The binder, a nanobody, covers a surface of the Ig-like domain repeat protein from Nocardioides daphniae made mostly of strands, with loops at its edges. All structures and outcomes here are computed, and none is measured in an assay.

Target: MVQFRFDIGRDGCGGVDGWYVDNVKVTTCLVAVDVEATHSPSPVEQGKPSKVTVKVSRDGTAGSTPTGEVRLTGPGGKGFGTKTVKNGKATFDLPKNLPLGSHTFTAAYLGEGQFAPAKDQVKVIVKAKAKAGSTTRASVAPKSLRPRQDFKVTVTVKSRAVKTVNGKVVLRVKGAKVGQGTLRNGKVVIKVTRNFKPGKYSLVAAYMGSAKVKASRTTVKFTVRKR

Starting nanobody: QVQLQESGGGLVQPGGSLRLSCAASGLFSSFYDMSWYRQAPGKERELVATTKSRSGTAQYADSVKGRFTISRDNAKNTVSLQMNSLKPEDTAVYYCNLEEKYRGRFPDYWGQGTQVTVSS

The predicted pose of the binder on its target:
């Protein structure tokens, strides 16, 4: 047993206010507690659900799992709730509308009985939505040209995740741009009027992508005859 | 005062591997988290990987998942980052970070950084 005593005396000179004792705290040796906060999925795609899982464990040898409550706060001290610790764990569903970037959350175990309060921090990382993949296909008509003959390139672009693929298609031969167009319902027909010397050629049809869909490309061949 | 010593950086070809190490001394608490951050020229410092002290739970940036593995040796207060299948985009200065959990506070400590360069 430990006892504390504060004594003050008066020297008889008068004119003194005595001695102030303030902010005295008496504490016991509490069981130390570790708090581990994790974010999952991390990073989370903007607009998708995620959770903070908080694990609470005692220091030392095996004993009862800490009970009590965990409070979750976000940037600027904004509250995200208080939950009861069950089997050493509390789980918090995060809102889907957090801004892009890294957000520091604090999980605070509030203490209970002989278990000391404790905290942990976790970074909640929100990333931009991924663009959908695409597949470009192209055909030329005719495949065999007379000199100075115009031809058409039909380009289609499909995506598993996007019903209507929009955006620009650029046609190149030997690196030089020979045509362009804009997809309508995932398709465009581009007339090429550029003259080519006789020979065999490869034409690259490049879909340049959009805000929601990744770029893709394909190659088709054509021939220009001497006559 | 907590001090962090990084090692293991260097020059490597694309597809190669490096292992970074960070040893901590001067800790006041047995409760701390260790992380690796990186900063490429002209970019903000970003989290690469982190690990929790008791559970060992690891968290990774998307760009390194499946290629990098964080591990720790609590007896030596050391964290390592095994970096496989390295790409030129992984070129950066890599920083060890330690965050103590001490009496309701989270003091941060940073290493000096180690350069990782991925080029032919």
């Amino acid at each position: 047993m430990v006892q504390f005593r504060f004594d003050i005396g008066r020297d008889g000179c008068g004119g003194v206010d005595g001695w102030y004792v303030d902010n005295v705290k008496v504490t016991t040796c509490l069981v130390a507690v570790d708090v581990e906060a994790t974010h999952s999925p991390s990073p989370v795609e903007q607009g998708k659900p995620s959770k903070v899982t908080v694990k609470v464990s005692r220091d030392g040898t095996a004993g009862s799992t800490p009970t009590g409550e965990v409070r979750l706060t976000g940037p600027g001290g904004k509250g995200f709730g208080t939950k009861t610790v069950k089997n050493g764990k509390a789980t918090f569903d995060l809102p889907k509308n957090l801004p892009l970037g890294s957000h520091t959350f604090t999980a605070a175990y509030l203490g209970e009985g002989q278990f000391a309060p404790a905290k942990d921090q976790v970074k909640v990382i929100v990333k931009a939505k991924a663009k959908a993949g695409s597949t470009t296909r192209a055909s030329v008509a005719p495949k065999s040209l007379r000199p100075r003959q115009d031809f058409k390139v039909t380009v289609t672009v499909k995506s598993r995740a996007v019903k209507t693929v929009n955006g620009k298609v650029v046609l190149r031969v030997k690196g030089a741009k020979v045509g362009q167009g804009t997809l309508r319902n995932g398709k465009v027909v581009i007339k090429v009027t550029r003259n080519f010397k006789p020979g065999k050629y490869s034409l690259v049809a490049a879909y340049m992508g959009s805000a929601k869909v990744k770029a893709s490309r394909t190659t088709v061949k054509f021939t220009v005859r001497k006559r | 005062q907590v001090q962090l010593q990084e090692s293991g950086g260097g020059l490597v070809q694309p597809g190669g591997s490096l292992r970074l190490s960070c040893a901590a001394s001067g800790l006041f608490s047995s409760f701390y988290d260790m992380s690796w951050y990186r900063q490429a020229p002209g970019k903000e410092r970003e989290l690469v990987a982190t690990t929790k002290s008791r559970s060992g739970t690891a968290q990774y940036a998307d760009s390194v998942k499946g290629r990098f593995t964080i591990s720790r040796d609590n007896a030596k207060n050391t964290v390592s980052l095994q970096m496989n299948s390295l790409k030129p985009e992984d070129t950066a200065v890599y920083y060890c970070n330690l965050e103590e959990k001490y009496r309701g506070r989270f003091p941060d400590y940073w290493g000096q950084g180690t350069q990782v360069t991925v080029s032919s």

Numbering runs sequentially along each chain, without an antibody scheme. Swaps are always in the binder, and the baseline is the best design so far.

## Trial 1

Q: Does swapping D to N at position 33, S to H at 55, G to K at 104 and F to K at 106 make binding more or less avid?

A: Far less avid, as predicted, with no reliable pose. In the baseline, CDR2's S55 hydrogen-bonds to target E36 and CDR3's F106 rests against target K119, D120 and Q121. Disturbing either could be costly.

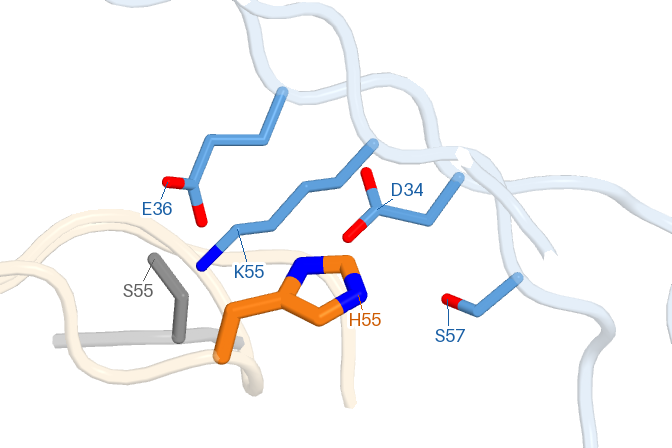
S to H at 55 near target D34 and E36, with the old side chain gray, the new orange and target residues blue. Here and below, any dashes link polar atoms that lie close in one sampled model; the description keeps to bonds found in a majority of the models.

## Trial 2

Q: Do F to R at position 31 and K to V at 52 leave the target bound more firmly?

A: No, much less firmly in the model, which finds no convincing placement. CDR1's F31 lies against target A32–D34 and D59. Binder K52 salt-bridges target D120 and hydrogen-bonds to the target backbone at A37 and Q121. Valine's side chain can do neither, a plausible cause.

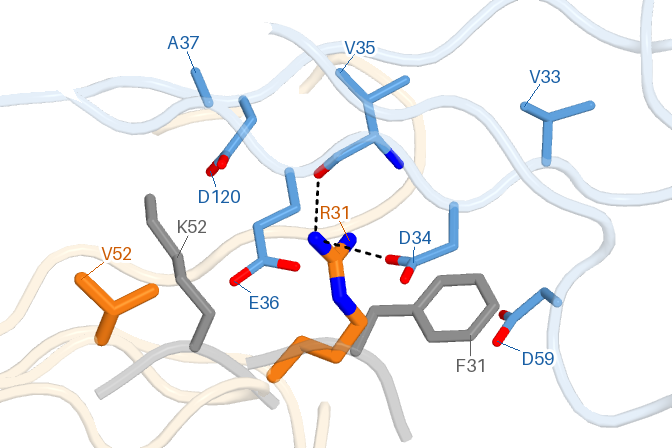
F to R at 31 and K to V at 52, with target D34, E36 and D120.

## Trial 3

Q: Should I prioritize S to A at position 53 with G to N at 104?

A: Yes, predicted binding rises, and this becomes the baseline. Position 53 loses its faint contact, while N104 grazes target P117–K119. Binder F31 leaves target D34 and D59, but framework Y37 and L47 engage target K123, suggesting the nanobody settles differently.

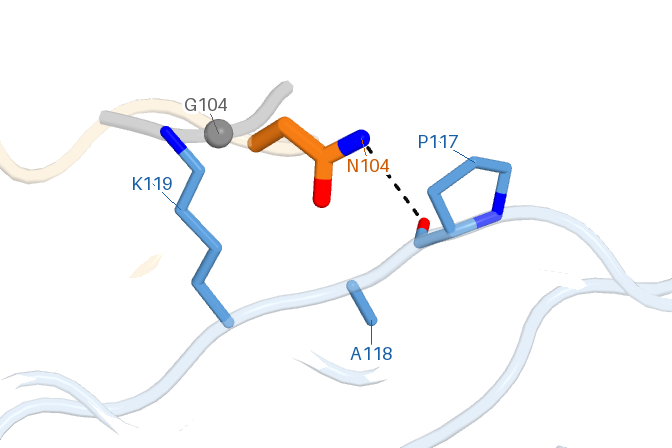
G to N at 104 beside target P117, A118 and K119.

## Trial 4

Q: Is the effect of F to L at position 106 on affinity positive, negative or null?

A: Positive, by prediction, and the swap is kept. Leucine covers the same target stretch, K119–Q121, and binder N104 now nestles against target P117. A smaller hydrophobic side chain may let CDR3 sit closer.

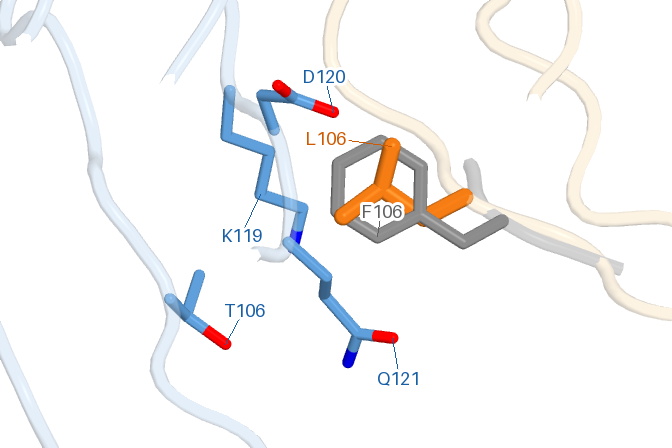
F to L at 106 with target K119, D120 and Q121.

## Trial 5

Q: How does binding shift with R to K at position 103 and N to D at 104?

A: Computed binding hardly shifts, and the baseline stays. Position 103 loses a marginal touch on target A118, and D104 only skims target P117. These contacts seem to matter little here.

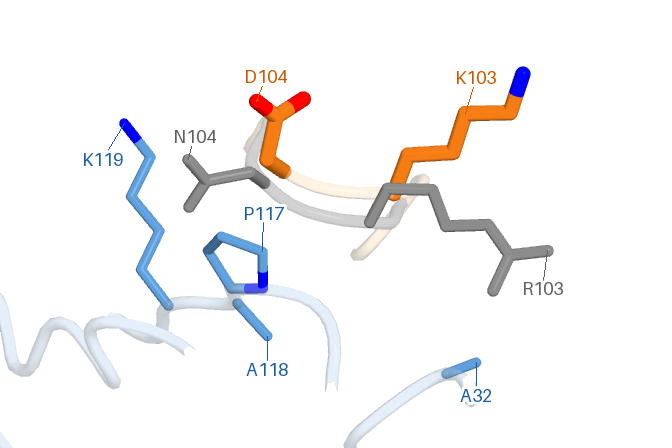
R to K at 103 and N to D at 104, near target P117–K119.

## Trial 6

Q: Is binding more or less avid with T to E at position 50, K to Y at 52, R to H at 54 and S to K at 55?

A: Predicted binding is far less avid, and the pose is uncertain. The swaps remove binder K52 and R54, which pair with target D120 and D34, and the S55 hydroxyl near target E36. CDR2 probably loses its match to this acidic patch.

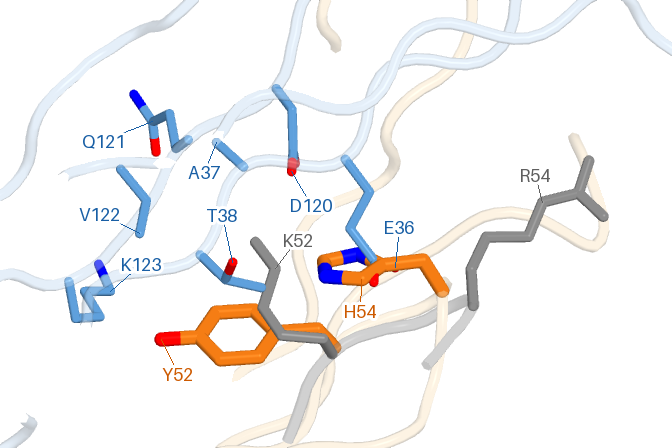
K to Y at 52 and R to H at 54, overlaid on the baseline pose near target E36 and D120.

## Trial 7

Q: Do R to L at position 54, S to A at 55, E to A at 99 and L to G at 106 give a firmer hold?

A: No, a far weaker one is expected, with no dependable pose. The side chains meeting target D34, E36 and Q121 are stripped back or made nonpolar together, so blame cannot be assigned.

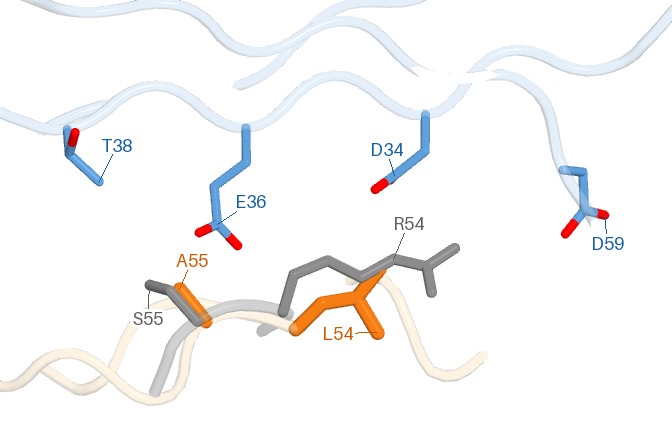
R to L at 54 and S to A at 55, overlaid on the baseline pose near target D34 and E36.

## Trial 8

Q: Is L to P at position 106 worth prioritizing?

A: No, modelled binding falls sharply. Where leucine covers target K119–Q121, proline merely brushes K119, and binder N104 and Y37 lose target P117 and K123. Proline's short, rigid ring likely both reaches less far and distorts CDR3.

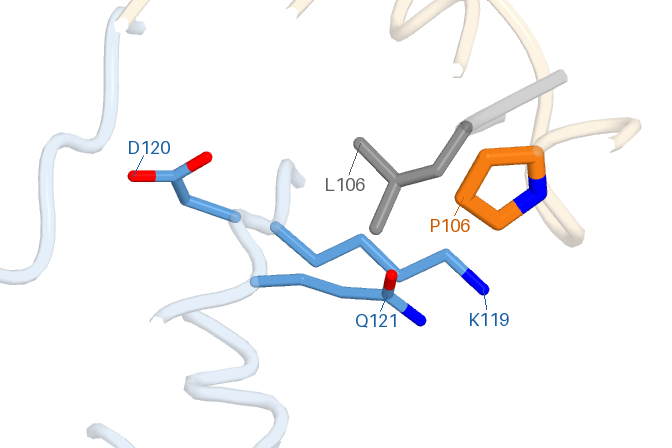
L to P at 106 with target K119, D120 and Q121.

## Trial 9

Q: What is the effect on affinity of F to I at position 28, A to S at 53, S to G at 55 and K to Y at 101?

A: Strongly negative in the prediction, with no trustworthy pose. Binder F28 and A53 have little contact to lose, so suspicion falls on S55's bonding to target E36 and K101's salt bridge to target D120.

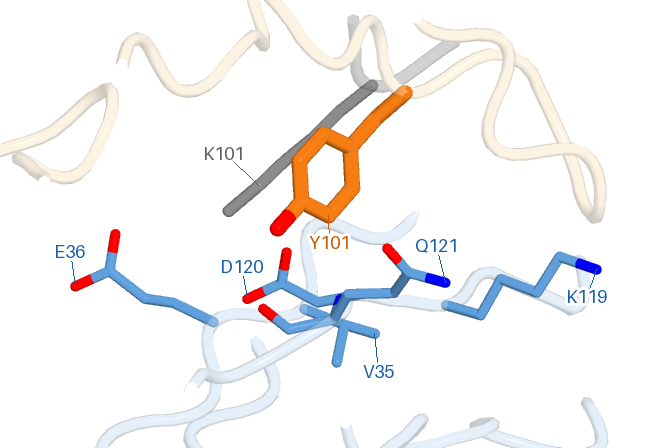
K to Y at 101, overlaid on the baseline pose near target E36 and D120.

## Trial 10

Q: Which way does binding shift with R to A at position 54 and N to S at 104?

A: Steeply downward, the model predicts, and no clear pose emerges. Alanine cannot keep R54's salt bridge to target D34, and serine offers target P117 less surface. Since 104 has tolerated other residues, 54 is the likelier cause.

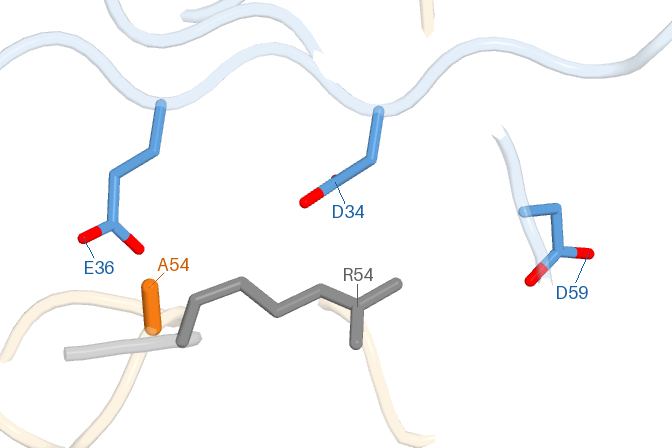
R to A at 54, overlaid on the baseline pose near target D34 and E36.

## Trial 11

Q: Is binding more or less avid with A to V at position 53 and N to Q at 104?

A: Much less avid, as computed. Q104 trades target P117 for a backbone hydrogen bond to K119, but binder R54 loses its backbone bond to target E36. Branched valine next door may displace CDR2.

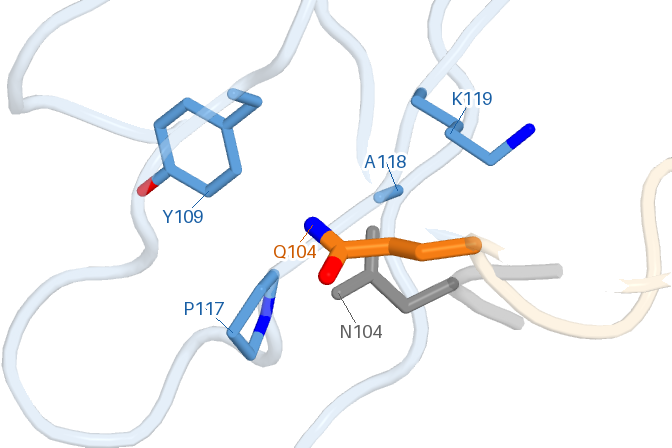
N to Q at 104 beside target P117, A118 and K119.

## Trial 12

Q: Is the target held more firmly with F to R at position 31, T to I at 57, Y to R at 102 and R to G at 103?

A: Yes, predicted binding is firmer, and all these swaps enter the baseline. R31 salt-bridges target D34 and D59, where F31 had no stable contact. G103 bonds backbone to backbone with target K119, perhaps through glycine's flexibility. I57 and R102 make little contact, though no swap is tested alone.

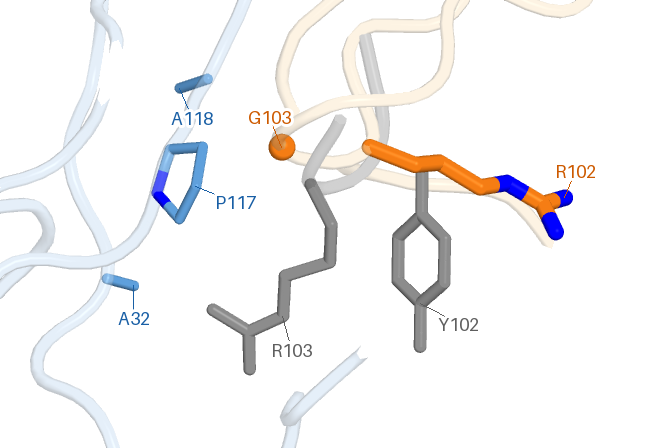
Y to R at 102 and R to G at 103, near target A32, P117 and A118.

## Trial 13

Q: Should I prioritize R to H at position 31, D to L at 33, A to V at 53 and S to A at 55?

A: No, expected binding falls. L33 removes a negative charge near target D120 and touches target K123, but H31 forfeits arginine's salt bridges and A55 the bonds to target E36. As before with V53, binder R54's backbone lets go of E36.

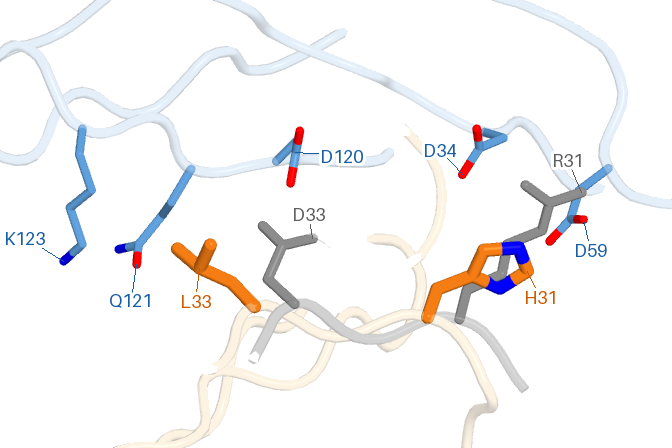
R to H at 31 and D to L at 33, with target D34, D59 and K123.

## Trial 14

Q: Is the effect of R to N at position 54 and K to H at 101 positive, negative or null?

A: About null in the model, so the baseline stands. N54 hydrogen-bonds to target D34 and H101 to target D120, replacing salt bridges. Polar partners apparently suffice here.

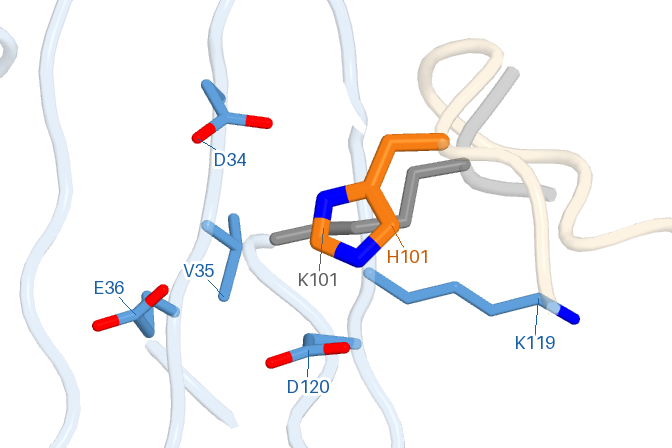
K to H at 101 with target D34, E36 and D120.

## Trial 15

Q: How does binding shift with R to V at position 31, E to L at 99, K to T at 101 and N to Q at 104?

A: Predicted binding barely moves, and the baseline remains. Positions 31 and 101 lose their salt bridges, while Q104 keeps asparagine's contacts. Possibly compensating, L99 removes a repulsion with target D120 and binder R102 pairs with target D59.

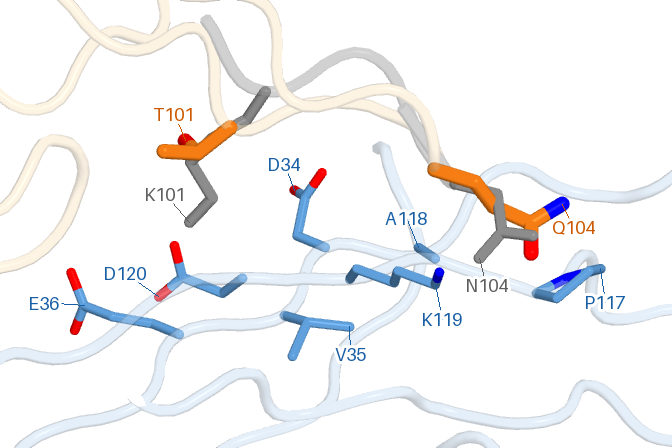
K to T at 101 and N to Q at 104, with target D34, K119 and D120.

## Trial 16

Q: Do A to R at position 53 and L to A at 106 make binding more or less avid?

A: Far less avid, by prediction. R53 gains salt bridges to target D34 and D120, but binder K101 loses its bridge to D34, A106 makes no lasting contact, and G103 releases target K119. Added charge seemingly cannot offset a loosened CDR3.

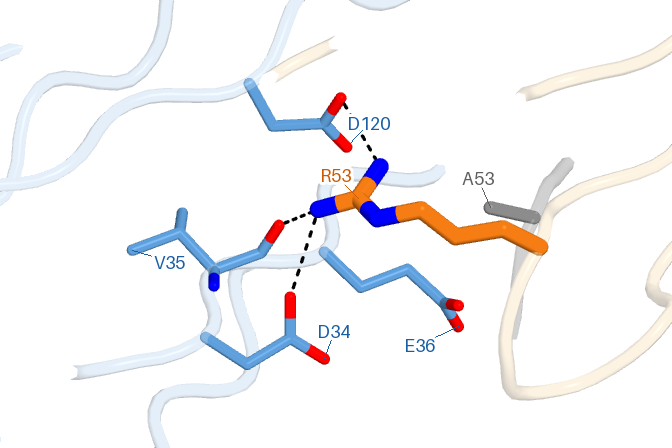
A to R at 53 with target D34, V35, E36 and D120.

## What this target wants

The trial 12 design is the best overall, with a confidently modelled interface and predicted binding far above the start.

Final nanobody: QVQLQESGGGLVQPGGSLRLSCAASGLFSSRYDMSWYRQAPGKERELVATTKARSGIAQYADSVKGRFTISRDNAKNTVSLQMNSLKPEDTAVYYCNLEEKRGNRLPDYWGQGTQVTVSS

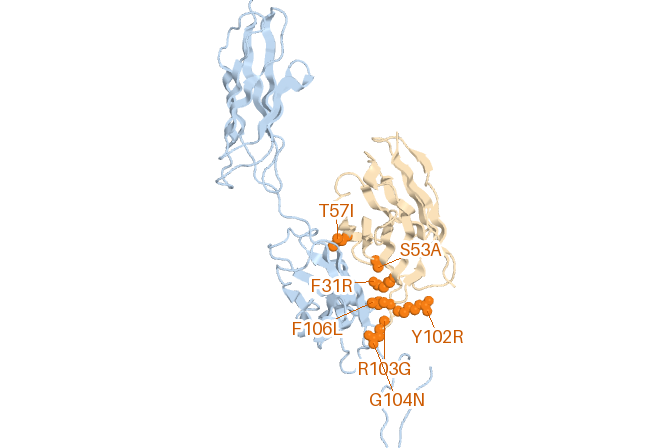
The final complex, with the target pale blue, the binder pale orange and side chains changed from the start as orange spheres.

The predictions favor positive or hydrogen-bonding side chains facing the target's acidic D34, E36, D59 and D120. In the binder, that means keeping K52 and S55, with arginine or asparagine at 54. Binder R31 and K101 suit this patch but are replaceable in some combinations.

They also favor small alanine at 53, leucine at 106 against target K119–Q121, and a CDR3 that lies close to target P117–K119, as it does with G103 and N104. Framework Y37 and L47 add support around target K123.

They disfavor proline at 106 and, judging from combined swaps only, tiny residues at 106, larger ones at 53, nonpolar ones at 54, and replacing K52 or S55.